# Reshaping a minibinder's interface with an IclR-type helix-turn-helix protein

The starting design is an 89-residue helical minibinder that rests its third and fourth helices against the target, an HTH iclR-type domain-containing protein from Candidatus Aenigmatarchaeota archaeon. All structures and binding outcomes here are computed predictions, and none comes from an assay.

Target sequence: MPRKPDPEKIHKIIRALADNPQGLWVREIARVTGLDKSTVSIYLSRHLKDQIEQSFSVGGLVKVVRLKKR

Starting design: MDEEELLEMDLSGFSPRTRRKWREIRRLIREIRDLIEDYDDPEVQKYRKSYRPLVRYIRATGDRHLKSSIEALRLLLRLVRRAVRRIEQ

In silico complex, binder last:
């Protein structure tokens, strides 16, 4: 697992979330970006944590995330 | 309640495929709601925190995420049913 984020992966995830302001399921982010679900999860938790928020979760198992306002 | 709008919405303007998805969403919402309302136990009641925002998300996103919404509702129903079975054992 790389310690430094790939800027292209960052851009893909941010673009997917910007296009869907109500939020996306993590699985939907993976599908739209073509990235592995595990890669998306790592990027959301480590590299994008200050730019995103969890909108809600279902049973703590699956979650919808969205961009923070500003 | 947010679910009342979804349960009462007129489906006649949708394609047959979209109408089937909305009918499944309604069935799942009713089943989950009935279980949550029928069981006071905290292990069932805790799912209100998933149920309420999920219903709001479905209302806000409409047709854009129906497949994902159905999958999330099915997961929630499975979790609630498991909690109920543990209570009734």

Binder helix 3 lies across target Q22, W25 and F56. Helix 4 also covers W25, passes the target's charged R27 and E28, and reaches a hydrophobic strand patch formed by target V58, L61 and V62. Each step applies several substitutions to the running best, initially the starting design.

## The surface around target W25 and F56

Step 1 makes S50→V + L54→Y + H65→S + L79→K. Binder S50 hydrogen-bonds to the backbone of target S57 and G59, L54 touches target W25 and F56, H65 grazes target N20, L24 and E28, and L79 meets target L61.

The predicted interface is far worse than that of the running best. No reliable pose emerges, so the loss of serine's hydroxyl and crowding by tyrosine are only possible causes.

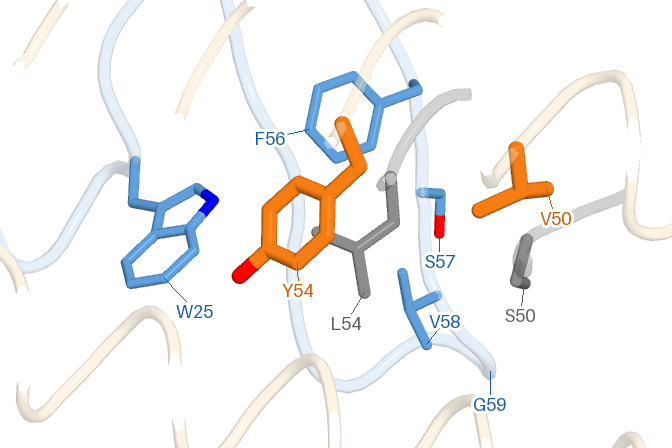
L54→Y and S50→V near target W25, F56, S57 and G59, with old side chains in gray, new ones in orange and target residues in blue. Throughout, dashed lines are the polar contacts of just the one model drawn; some don't hold up in repeat predictions, and the text doesn't count them.

Step 2 tries Y57→F + A72→F + L75→D. Binder Y57 lies against target Q22, G23, W25, F56 and V64 and hydrogen-bonds to the G23 backbone. A72 touches target W25, and L75 covers the hydrophobic patch.

This combination is predicted to weaken binding. F57 keeps most of the packing but lacks the hydrogen bond, F72 reaches target W25 and V62, and D75 only skims the patch. The missing bond and a charge beside nonpolar residues may outweigh the added packing.

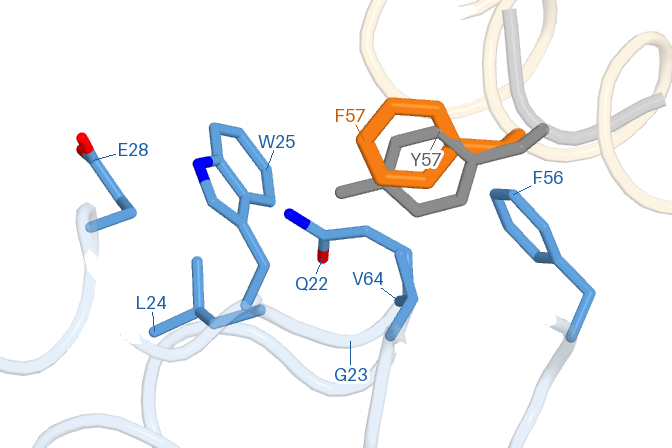
Y57→F among target Q22, G23, W25, F56 and V64.

Step 3 introduces Y57→W + T61→S + S68→D + A72→I. Binder Y57 and A72 sit as before, T61 brushes target Q22, and S68 touches target W25 while hydrogen-bonding to target E28.

Modelled binding is far higher, and this variant becomes the running best. W57 retains the bond to target G23, S61 bonds to target Q22, D68 forms a salt bridge with target R27 despite nearby E28, and I72 contacts target W25, V58 and V62. Binder H65 also gains a bond to target N20. Fuller packing and new polar pairs probably cooperate, though no single substitution can take the credit.

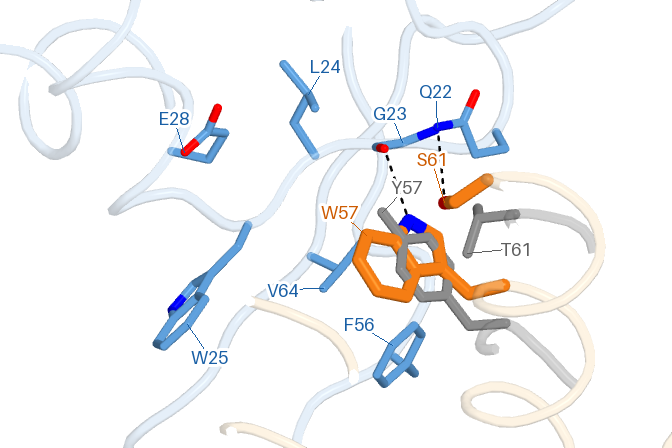
Y57→W and T61→S beside target Q22, G23, F56 and V64.

## Helix 4, the preceding loop and their neighbours

Step 4 makes S61→K + D68→Y + L75→M. Binder S61 bonds to target Q22, D68 pairs with target R27, and L75 rests on target V58 and L61.

The expected consequence is greatly weakened binding. K61 pairs with target E28, Y68 lies against target W25, E28 and R31, and M75 moves to target W25 and V62. These contacts apparently fail to replace those surrendered, including binder H65's bond to target N20.

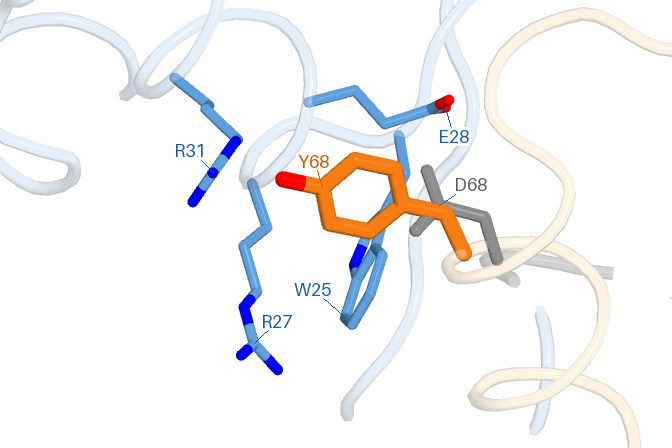
D68→Y near target W25, R27, E28 and R31.

Step 5 combines L54→N + A60→I + L75→K + L76→K. Binder L54 touches target F56, A60 touches target Q22, and L75 and L76 share target V58.

The variant's affinity is estimated to be far lower than that of the running best. Its placement is uncertain, but two lysines facing the hydrophobic patch are a plausible cause, since burying charge is costly.

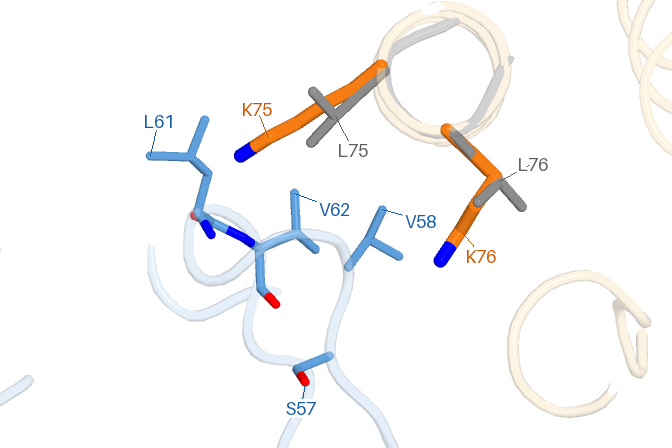
L75→K and L76→K near target V58, L61 and V62, with the variant overlaid on the earlier design's pose.

Step 6 tries H65→F + E71→N + L75→M. Binder H65, in the loop, bonds to target N20. E71 touches target W25 and pairs with target R27, while L75 sits on the patch.

The computed interface falls far short of the running best. F65 packs without hydrogen-bonding, N71 makes no lasting contact, and M75 shifts to target W25. Binder D68 also loses its salt bridge, so releasing target R27 from both acidic partners probably contributes.

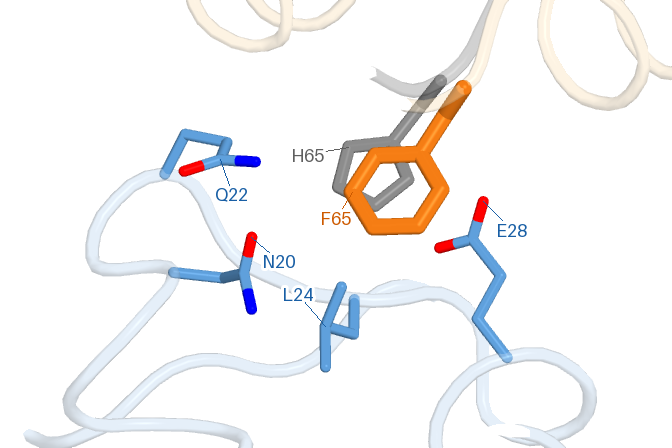
H65→F beside target N20, L24 and E28.

Step 7 makes W57→Q + D68→V + E71→D. Binder W57 spans target Q22, F56 and V64, while D68 and E71 both engage target W25 and R27.

Together these are predicted to weaken binding sharply. There is no dependable pose to inspect, but removing both a large ring and one of the arginine's partners could explain the drop.

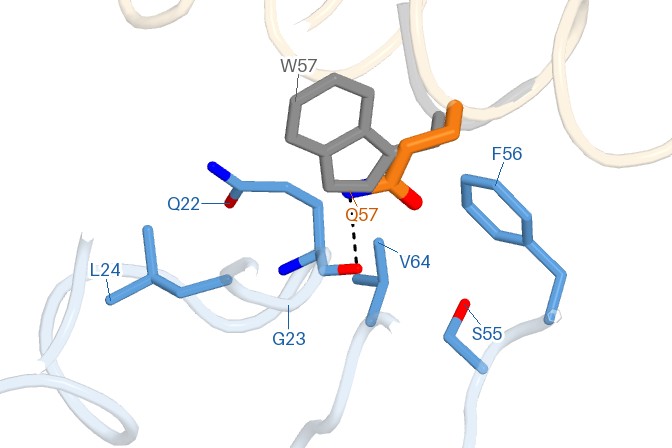
W57→Q near target Q22, G23, F56 and V64.

## Helix 3 and the target's loop and strands

Step 8 applies S50→L + W57→L + A60→L + S61→A. Binder S50 and W57 bond to the backbone of target S57 and G23, respectively, and A60 and S61 meet target Q22.

Predicted binding is much lower, and the binder finds no convincing placement. None of the new side chains can hydrogen-bond, which may leave helix 3 poorly anchored.

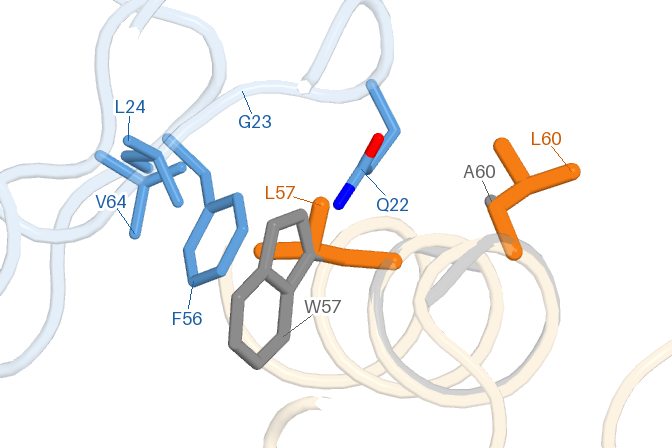
W57→L and A60→L near target Q22, G23 and F56, with the variant superimposed on the earlier design's pose.

Step 9 makes S50→T + P53→Q + L75→I. Binder S50 bonds to target S57, P53 touches target F56, and L75 contacts target V58 and L61.

The modelled result is strengthened binding, and the variant becomes the running best. T50 trades the hydrogen bond for packing against target V58, Q53 stays on target F56, and I75 keeps target L61. The contacts do not explain the gain well, though replacing proline may steady helix 3.

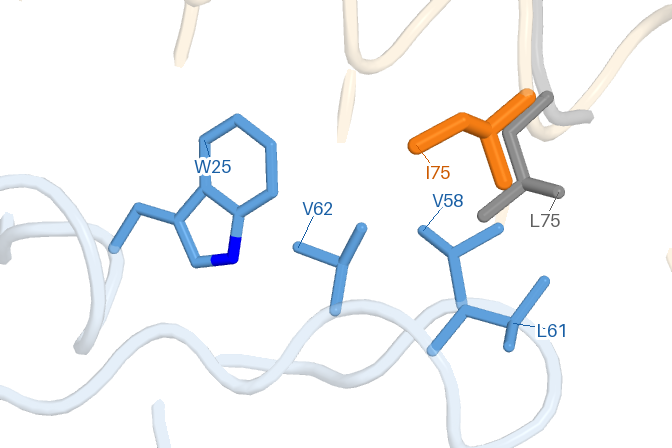
L75→I beside target W25, V58, L61 and V62.

Step 10 tries W57→Q + A60→L + D68→A. Binder W57 covers target Q22, F56 and V64, A60 touches target Q22, and D68 sits against target W25, near E28.

Estimated affinity is far below that of the running best. Q57 still bonds to target G23 and touches F56, but loses Q22 and V64. L60 stays on target Q22, and A68 meets target E28. This suggests that the hydrogen bond alone cannot stand in for a broad ring, although the other substitutions may share the blame.

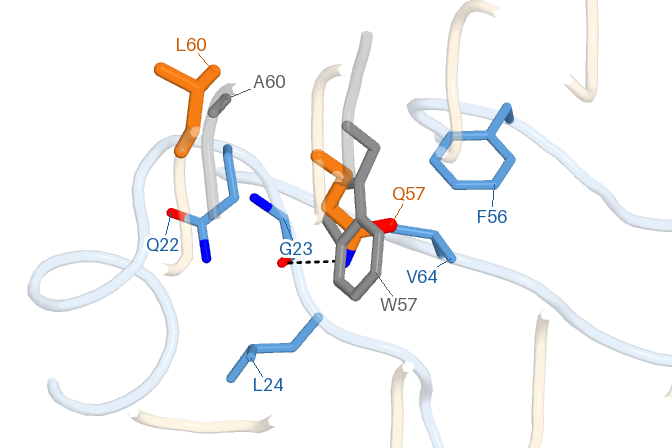
W57→Q and A60→L near target Q22, G23, F56 and V64.

Step 11 introduces L54→I + I72→K + L79→F. Binder L54 touches target F56, I72 lies on target W25 and V62, and L79 now meets target V58.

The predicted interface is much poorer than that of the running best. I54 adds target V58 and F79 reaches target G59 and L61, but K72 leaves its hydrophobic partners to pair with target E28. Binder D68 also leaves target W25, so uncovering that ring is a likely cost.

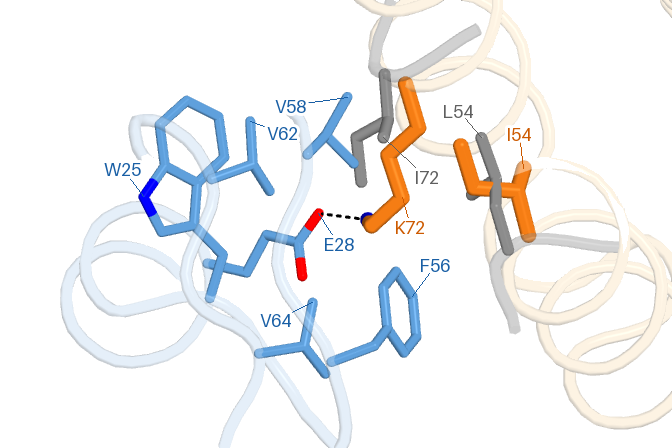
I72→K and L54→I among target W25, E28, F56, V58 and V62.

Step 12 makes L54→N + A60→E + S61→A + L76→I. Binder L54 contacts target F56, A60 and S61 flank target Q22, and L76 touches target V58.

This set is expected to weaken binding greatly. Each new residue keeps its partner, but A61 cannot hydrogen-bond to target Q22, and binder L79 loses target V58. These modest changes hardly account for the size of the drop; polar asparagine against target F56 may add to it.

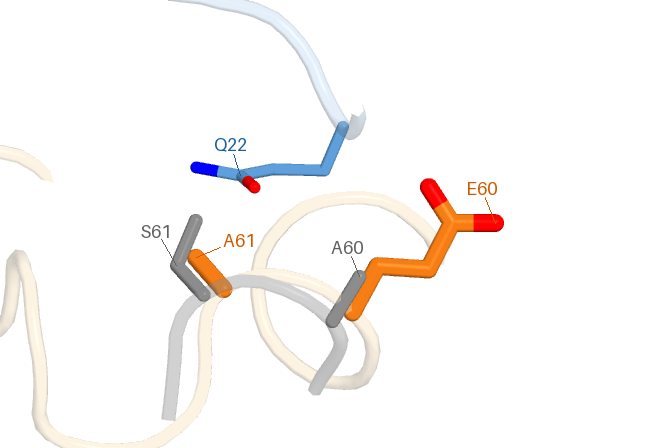
S61→A and A60→E beside target Q22.

## Target R27 and the wider contact face

Step 13 tries Q53→H + E71→D + I72→V + R78→A. Binder Q53 touches target F56, E71 pairs with target R27, I72 covers target W25 and V62, and R78 grazes target L61.

Computed binding is lower. H53, D71 and V72 preserve their partners, A78 has none, and binder K67 approaches the like-charged target R27. The smaller valine may pack less fully, but the contacts leave the cause open.

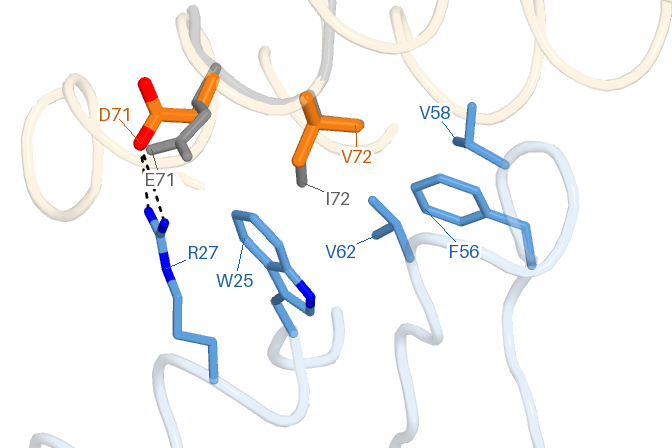
I72→V and E71→D near target W25, R27 and V62.

Step 14 combines L54→Y + E71→R + I75→H. Binder L54 rests on target F56, E71 engages target W25 and R27, and I75 meets target L61.

The predicted consequence is severely weakened binding, without a trustworthy pose. An arginine facing target R27 would turn attraction into repulsion, and histidine probably suits the hydrophobic patch poorly.

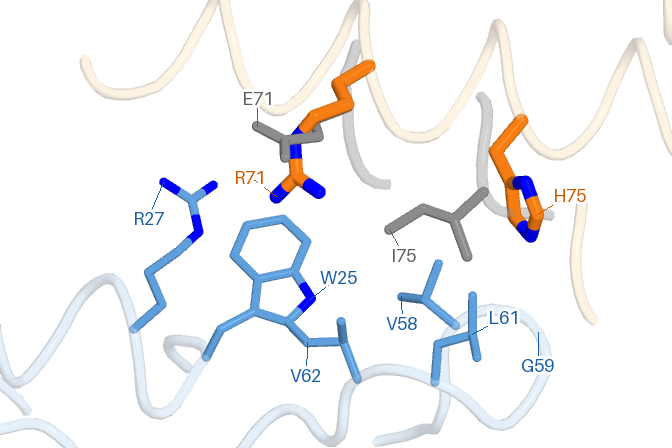
I75→H and E71→R near target W25, R27, V58 and L61.

Step 15 makes T50→R + L54→R + W57→Y + S61→R. Binder T50 touches target V58, L54 and W57 share target F56, and S61 bonds to target Q22.

Affinity is estimated to be far lower than that of the running best, and the pose is unresolved. Tyrosine is accommodated at position 57 in the starting design, so the three bulky, charged arginines are likelier causes of the lost pose.

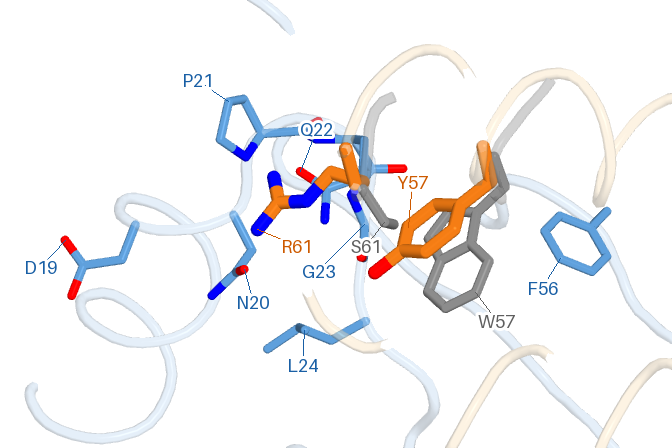
W57→Y and S61→R near target N20, Q22, G23 and F56, with the variant placed on the earlier design's pose.

Step 16 applies M1→S + D34→G + E71→D. Binder M1, at the chain's start, and D34, in helix 2, make no persistent target contact. E71 touches target W25 and pairs with target R27.

The predicted interface is better than that of the running best, and the variant is carried forward. D71 keeps both contacts, S1 and G34 make none, and binder K67 again nears target R27. The contacts do not explain the gain. Because E71→D also appears in two losing combinations, it cannot be credited alone.

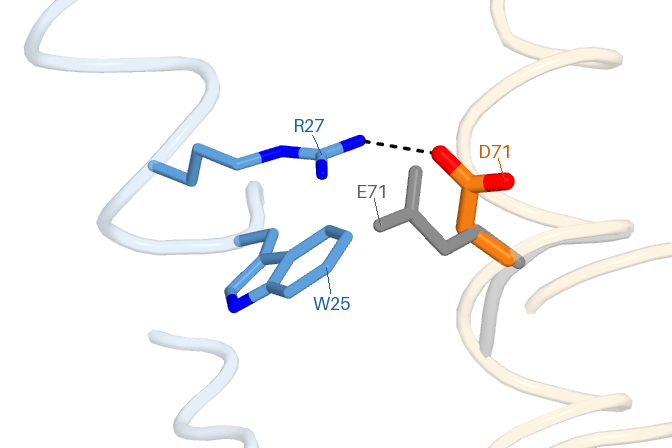
E71→D beside target W25 and R27.

## The whole interface

The best design overall comes from step 16 and is predicted to bind far better than the start. It carries M1→S + D34→G + S50→T + P53→Q + Y57→W + T61→S + S68→D + E71→D + A72→I + L75→I.

Final design: SDEEELLEMDLSGFSPRTRRKWREIRRLIREIRGLIEDYDDPEVQKYRKTYRQLVRWIRASGDRHLKDSIDILRILLRLVRRAVRRIEQ

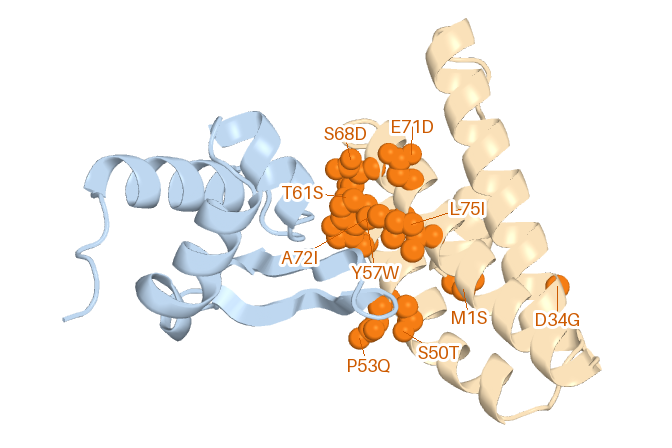
The final complex, with the target in pale blue, the binder in pale orange and side chains that differ from the start as orange spheres.

Since the substitutions come in groups, the preference at each position is an inference. On helix 3, the predictions favor a large, hydrogen-bonding aromatic at binder position 57, where tryptophan covers target Q22, F56 and V64 and bonds to the G23 backbone. They also favor leucine at 54 against target F56, with small alanine at 60 and serine at 61 beside target Q22. In the following loop, histidine at 65 supplies a bond to target N20.

On helix 4, the predictions favor acidic residues at binder positions 68 and 71 facing target R27, isoleucine at 72 over target W25 and V62, and branched hydrophobic side chains at 75, 76 and 79 on the strand patch. They disfavor combinations that put charge on that patch, place a positive residue at 71, remove the ring at 57, or give up the hydrogen bonds to the target's N20–G23 loop.